# Mutating a minibinder against a phage excisionase

The target was a phage excisionase from Betaproteobacteria, possibly a single domain of it: MKWVKLTKYCALSGDTPDAVYAKNRKRIWIEGIHYRKVEDGCIWINIEEVEKWVAQVPVQPQQRHVA

The starting design was a 94-residue helical minibinder: SMSVADYKDLAYSALAAGKSFEQAGDTVIKALQGKSDAMIRNVTMIMVLIALPLINENEGDDEAEAEIIKTLKKIKRKLKKLRKKARAAEAANQ

Folding the sequences together gives this model.
Amino acid sequence: MKWVKLTKYCALSGDTPDAVYAKNRKRIWIEGIHYRKVEDGCIWINIEEVEKWVAQVPVQPQQRHVA
Amino acid sequence: SMSVADYKDLAYSALAAGKSFEQAGDTVIKALQGKSDAMIRNVTMIMVLIALPLINENEGDDEAEAEIIKTLKKIKRKLKKLRKKARAAEAANQ
């Protein structure tokens, strides 16, 4: 199990802190599963759980209107 | 057709067979030819997530850590070019 600080995750993934905050706020990522807030305000990312999440998220092409 | 999980399994299978991280990345890039921008985007994230534990396992060995990061950046650049090609193809096939 690997935990990585939010800043390192963002630096290497290209995901932004704001995009992560949005996933957390929308409960797309769950505290205690995908991330953890520690008392000093730092966020740590659970790499294993995020990998599972990415692998299971449906991939949808850009939608075109049928009509 | 391959799912994101299938591309993940392809990368891990290459590593399990003794291939380097760069070789695993090149295998995945080859398999992603002609696939959608959305698929390539999600698989790019998978490659980052595979690399992060490798980088952490080599923390304290500056040369090894730097080499893995350099390789990841090379793979990300190749995937970025493939995404650009996919977006152009998708626009042309309206």

The site was a largely hydrophobic helical surface formed by target Y9, L12, S13, I47, V50, V54 and A55, flanked by K8, E51 and a loop containing V59. Binder helix 3 lay across it, with helices 1 and 4 alongside. All structures and outcomes here came from computation, not measurement. Each mutant was compared with the parent sequence, the best design up to that point.

## V4F

V4, on binder helix 1, packed against target V54 and A55. Upon mutation to phenylalanine, the complex was predicted to form far less readily. No reliable binding mode emerged, so the ring's contacts were unknown, but it probably needed more room than this spot offered.

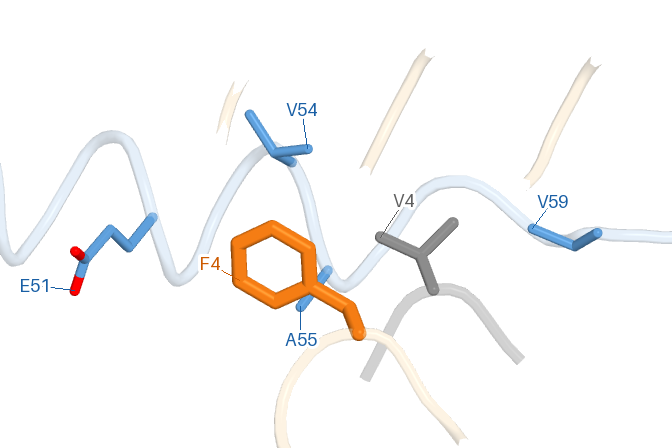
V4F near target E51, V54, A55 and V59, with the old side chain gray, the new one orange and target residues blue. Each close-up shows one of several predicted models, with close polar atoms joined by dashes; the text follows the consensus of the predictions, so the two can differ.

## K8R

The binder's K8, a turn further along, lay against target E51. Arginine here was predicted to make a better binder. It kept E51 and also reached target A55, plausibly because the broad guanidinium group covered more surface while retaining a positive charge near the glutamate. K8R entered the parent sequence.

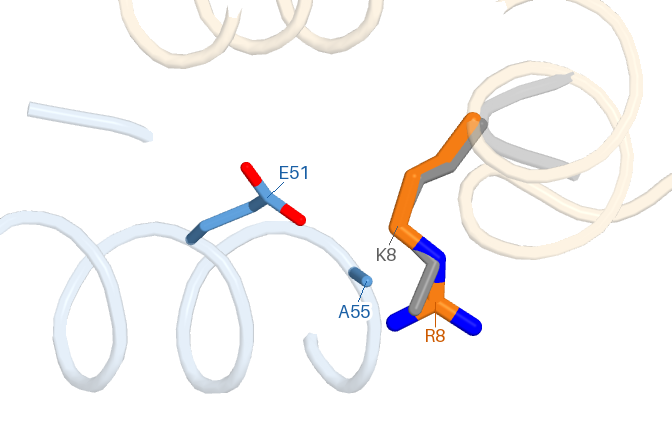
K8R with target E51 and A55.

## R41Q and E90L

Neither R41 on binder helix 3 nor E90 on helix 4 had a persistent target contact. Together, these mutations left the modelled stability of the complex essentially unchanged. The new side chains also stayed clear of the target, which probably explained the indifference, and neither was kept.

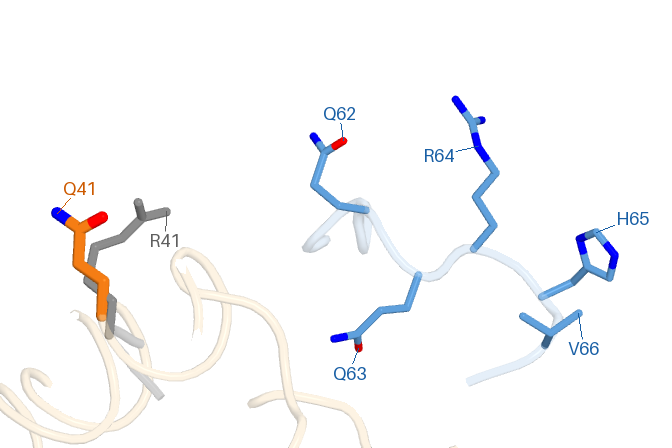
R41Q with target Q62, Q63, R64, H65 and V66.

## R8A and K35A

The binder's R8 rested on target E51 and A55, while K35 sat in a loop without a steady partner. The double alanine mutant was predicted to perform worse than the parent sequence. A8 only grazed E51, A35 remained unengaged, and binder M39, I46 and L49 lost contact with target V59, A55 and V54, respectively. Removing the arginine was the likelier cause, though it was not tested alone.

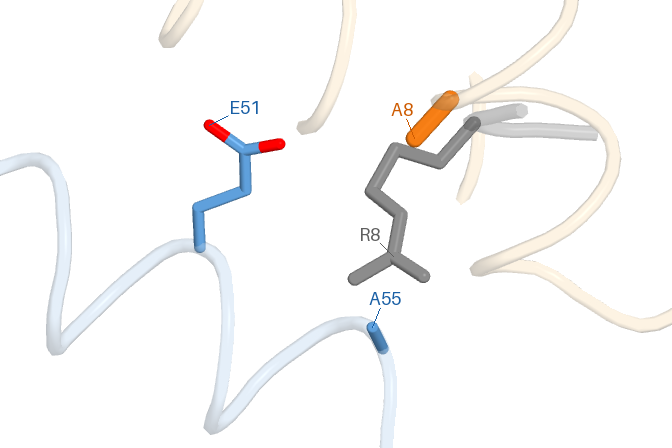
R8A with target E51 and A55.

## Y12R and L49M

Binder Y12 hydrogen-bonded to target E51, and L49, in the middle of helix 3, packed against target I47, V50, E51 and V54. The pair's predicted effect on binding was neutral. R12 formed a salt bridge with E51, and M49 traded V54 for target Y9, while binder L52 lost Y9 and P53 lost target K2. Gains and losses may have cancelled, and the parent sequence stayed.

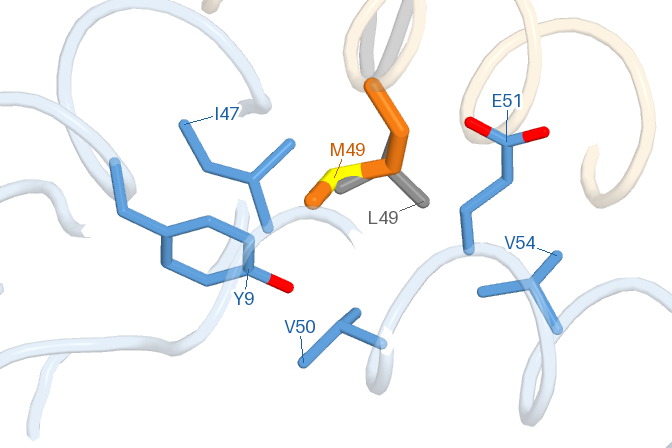
L49M with target Y9, I47, V50, E51 and V54.

## N42Q

N42, on binder helix 3, only brushed target V54 and V59. The glutamine mutant was predicted to bind more tightly than the parent sequence. Q42 hydrogen-bonded to the backbone of target V54 and V57 and packed on V59, so the extra methylene apparently brought the amide within reach of the helix end. Binder R41 and R83 also picked up target Q62, and L49 gained Y9, although V4 lost target V54. N42Q was carried forward.

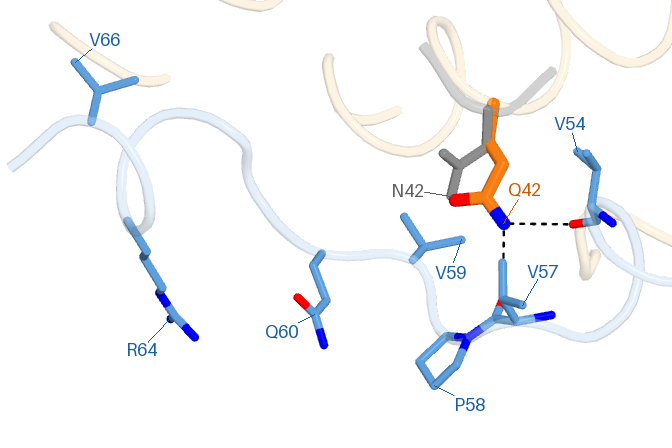
N42Q with target V54, V57, P58, V59, Q60, R64 and V66.

## Q42M

The binder's Q42 now held the backbone of target V54 and V57. With methionine in its place, the modelled complex formed less readily. M42 packed on target V57 and V59, but the hydrogen bonds were gone, as were the binder's contacts with target Q62. Similar length without the amide seemed insufficient, even with some added packing from binder V4 and A5.

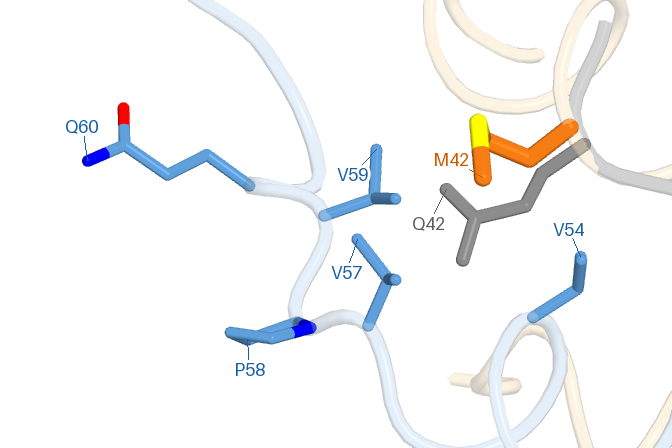
Q42M with target V54, V57, P58, V59 and Q60.

## R41L and L52G

On binder helix 3, R41 touched target Q62, and L52 covered target L12 and I47. These mutations were predicted to leave a much poorer binder, with no dependable placement on the target. Glycine removes a hydrophobic side chain and tends to weaken a helix, making L52G a natural suspect, but R41L could also have contributed.

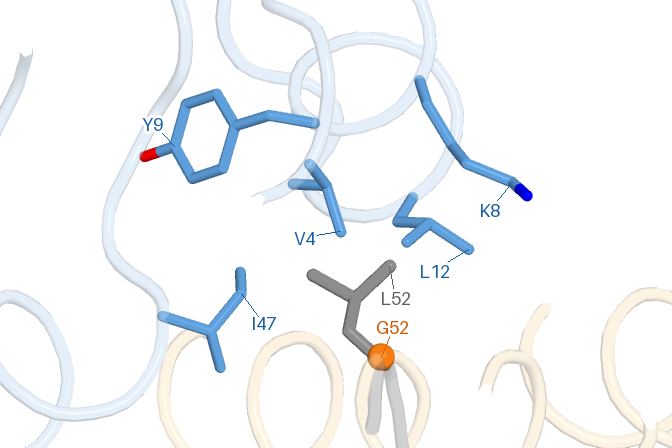
L52G with target V4, K8, Y9, L12 and I47.

## I46V

I46, on binder helix 3, packed against target V54 and A55. Shortening it to valine destabilized the computed complex. V46 made only glancing contact with V54 and none with A55, suggesting that isoleucine's extra carbon was needed to span the gap.

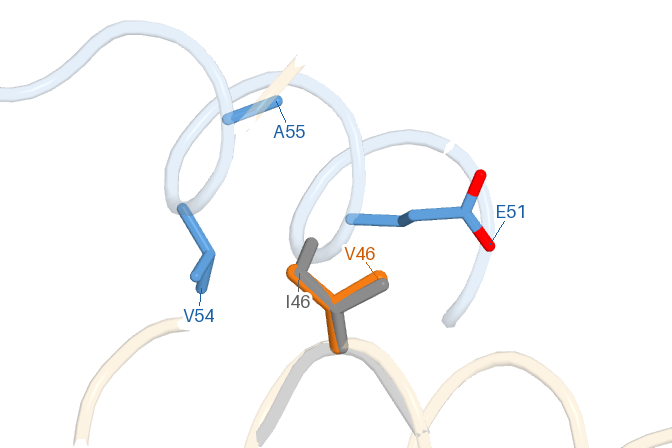
I46V with target E51, V54 and A55.

## M39N

M39, near the start of binder helix 3, lay on target V59. The asparagine mutant was predicted to fare worse than the parent sequence. N39 still touched V59, so the contacts alone did not explain this; a short polar amide may simply be a poorer partner for valine.

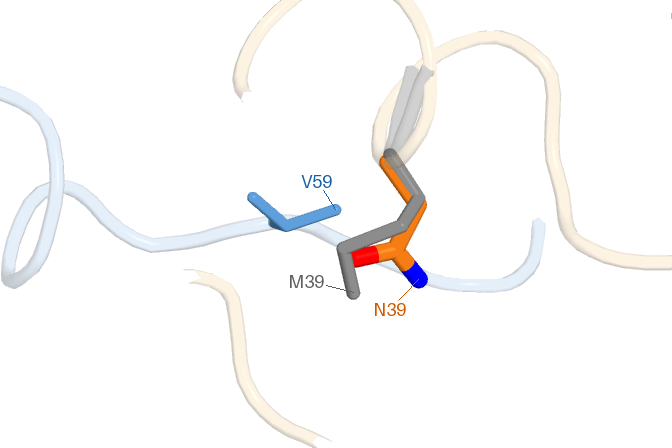
M39N with target V59.

## L52E and E65K

Binder L52 sat against target L12 and I47, and E65, on helix 4, formed a salt bridge with target K8. The predicted effect on binding was strongly negative, and the model found no convincing arrangement for the complex. L52E would push a charge against hydrophobic residues, and E65K would set lysine against lysine. Either could have been responsible.

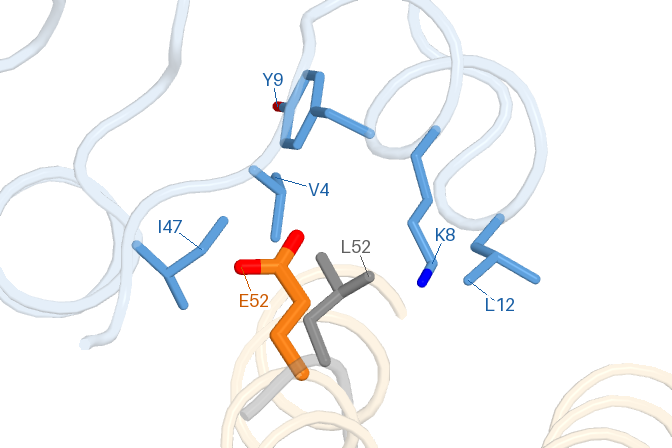
L52E, laid onto the parent sequence's pose, with target V4, K8, Y9, L12 and I47.

## L49A

Binder L49 by now reached target Y9, I47, V50, E51 and V54. The alanine mutant was expected to bind less tightly than the parent sequence. A49 retained only I47 and E51, probably leaving a hollow in the middle of the hydrophobic interface.

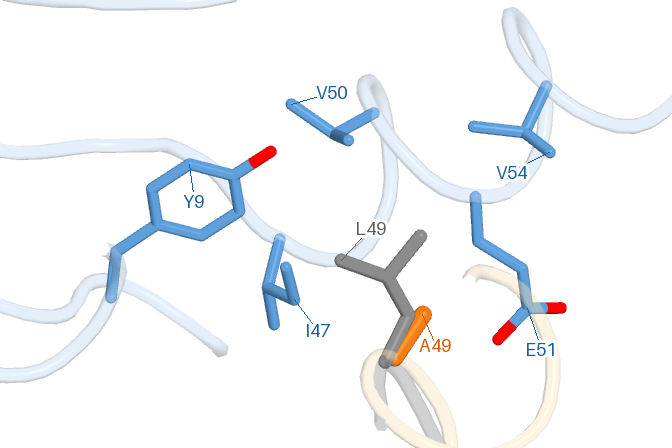
L49A with target Y9, I47, V50, E51 and V54.

## V4I

In this parent sequence, binder V4 touched only target A55. With isoleucine, the complex was predicted to form much less readily. I4 reached target V54, A55 and V59, yet binder R8 lost A55, R41 lost target Q62, and Q42 lost its hydrogen bond to V54. As with phenylalanine, the extra bulk seemed not to fit, here disturbing contacts elsewhere.

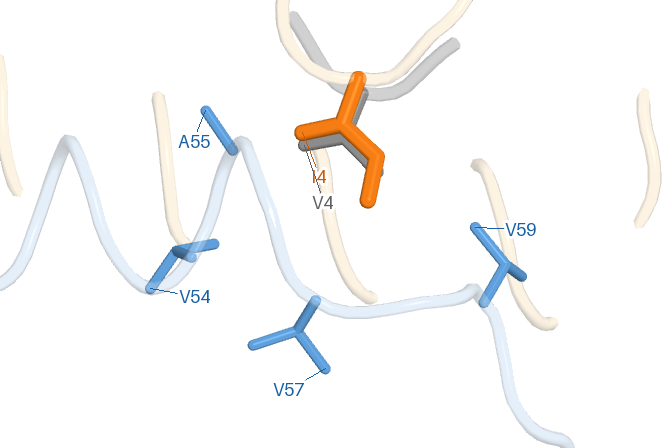
V4I with target V54, A55, V57 and V59.

## A38N

A38 of the binder just skimmed target V59, Q60 and P61. Asparagine was predicted to make a poorer binder. N38 found no lasting partner, while binder M39 lost V59, R41 lost target Q62, and Q42 lost its bond to the target V54 backbone. The larger residue may have nudged the target loop away.

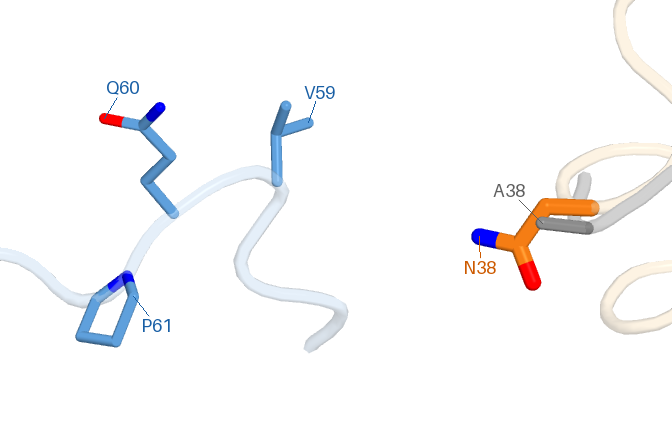
A38N with target V59, Q60 and P61.

## L49M and P53S

Binder L49 occupied the central hydrophobic patch, and P53, a turn later, packed on target K2 and I47. Together, the mutations stabilized the modelled complex. M49 kept target Y9, I47, V50 and E51 but released V54, S53 lightly touched I47 and E51, and binder N56 lost its hydrogen bond to target K8.

These contacts offered no obvious explanation. Removing a proline may have relaxed helix 3, but neither mutation was tested alone. Both joined the parent sequence.

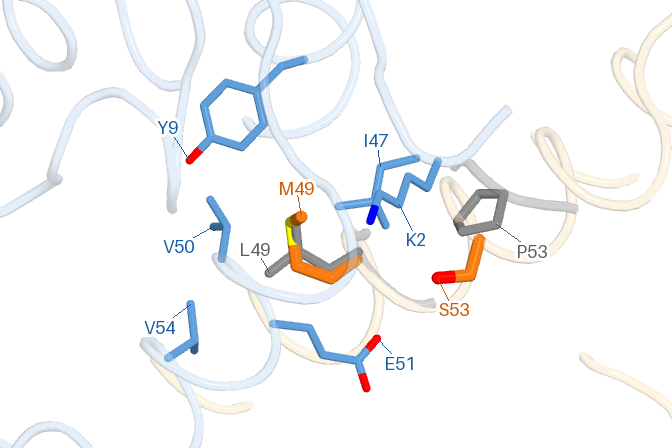
L49M and P53S with target K2, Y9, I47, V50, E51 and V54.

## Y12R and Q42F

Binder Y12 hydrogen-bonded to target E51, and Q42 to the backbone of target V54 and V57. The double mutant was predicted to perform on par with the parent sequence and was not kept. R12 again formed a salt bridge with E51, while F42 packed on target V54, V57 and V59. Binder A5 gained a backbone hydrogen bond with target A55, and R41 lost target Q60 and Q62. These gains may have offset the missing amide, which appeared dispensable in this combination.

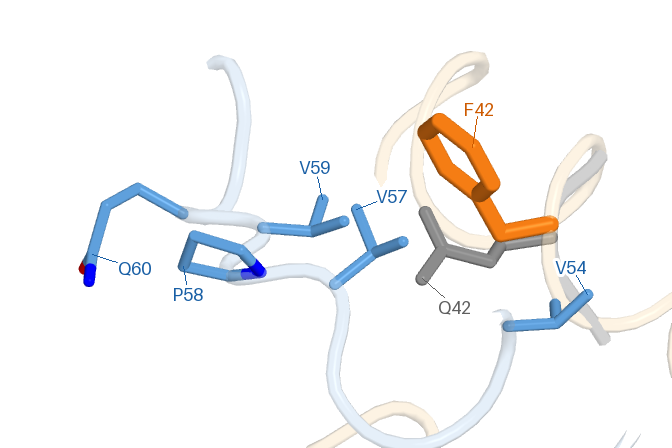
Q42F with target V54, V57, P58, V59 and Q60.

## N56S

N56, late in binder helix 3, hydrogen-bonded to the backbone of target M1. The computed effect of serine on binding was neutral. S56 rested against target K2 instead, suggesting that a bond to the probably mobile chain end was worth little. The asparagine stayed.

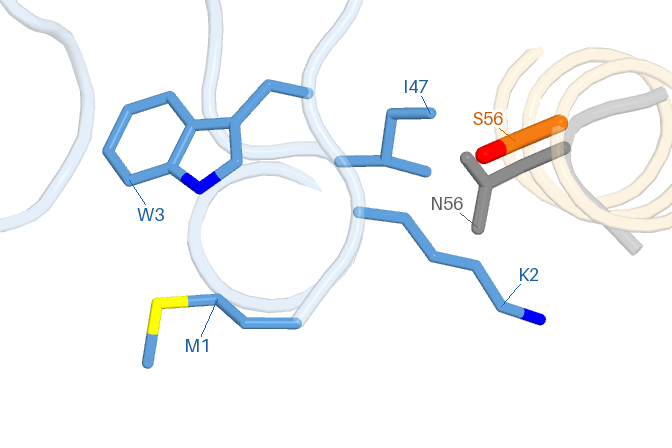
N56S with target M1, K2, W3 and I47.

## S53H

Binder S53 made only light contact with target I47 and E51. The histidine mutant was predicted to bind about as tightly as the parent sequence. H53 packed on target K2, I47 and E48 and hydrogen-bonded to E51, while binder L52 gained target K8. The cost of desolvating these polar groups may have absorbed any benefit, and serine was retained.

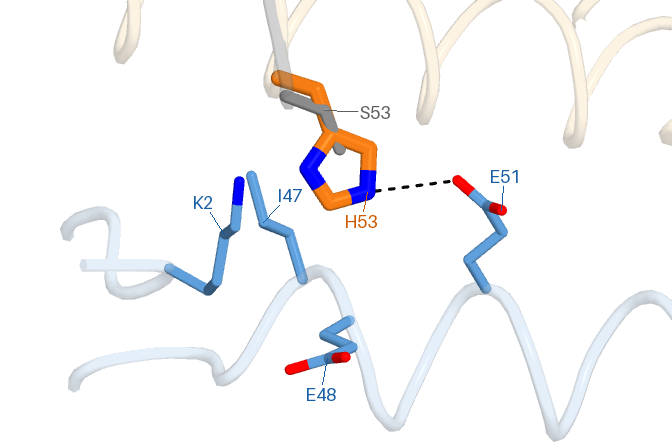
S53H with target K2, I47, E48 and E51.

## The final design and what the target wants

The best design carried K8R, N42Q, L49M and P53S, and its predicted binding was far better than that of the start, with a confidently modelled interface: SMSVADYRDLAYSALAAGKSFEQAGDTVIKALQGKSDAMIRQVTMIMVMIALSLINENEGDDEAEAEIIKTLKKIKRKLKKLRKKARAAEAANQ

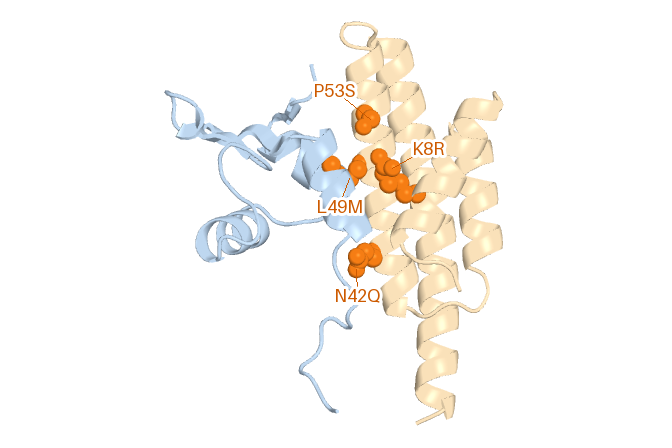
The final complex, with the target pale blue, the binder pale orange and side chains that differ from the start as orange spheres.

The predictions favored substantial hydrophobic side chains along binder helix 3: methionine at 39 against target V59, isoleucine at 46 against V54 and A55, and methionine or leucine at 49 over Y9, I47 and V50. Binder L52 covered target Y9, L12 and I47, while M45 and V48, never mutated, extended this face over L12 and S13.

Around that core, the models favored arginine at binder position 8, which ended in a salt bridge with target E51, and a hydrogen-bond donor at 12 facing the same glutamate. Glutamine suited position 42, where it reached the target backbone, although phenylalanine was tolerated alongside Y12R. Serine and histidine served equally at 53, as did asparagine and serine at 56.

The predictions argued against enlarging binder V4 or A38, shortening I46 or L49, and making M39 polar. On the less direct evidence of double mutants, they also favored keeping L52 hydrophobic and E65 acidic opposite target K8. Extra contacts were no guarantee of a better design, particularly when they came at the expense of existing ones.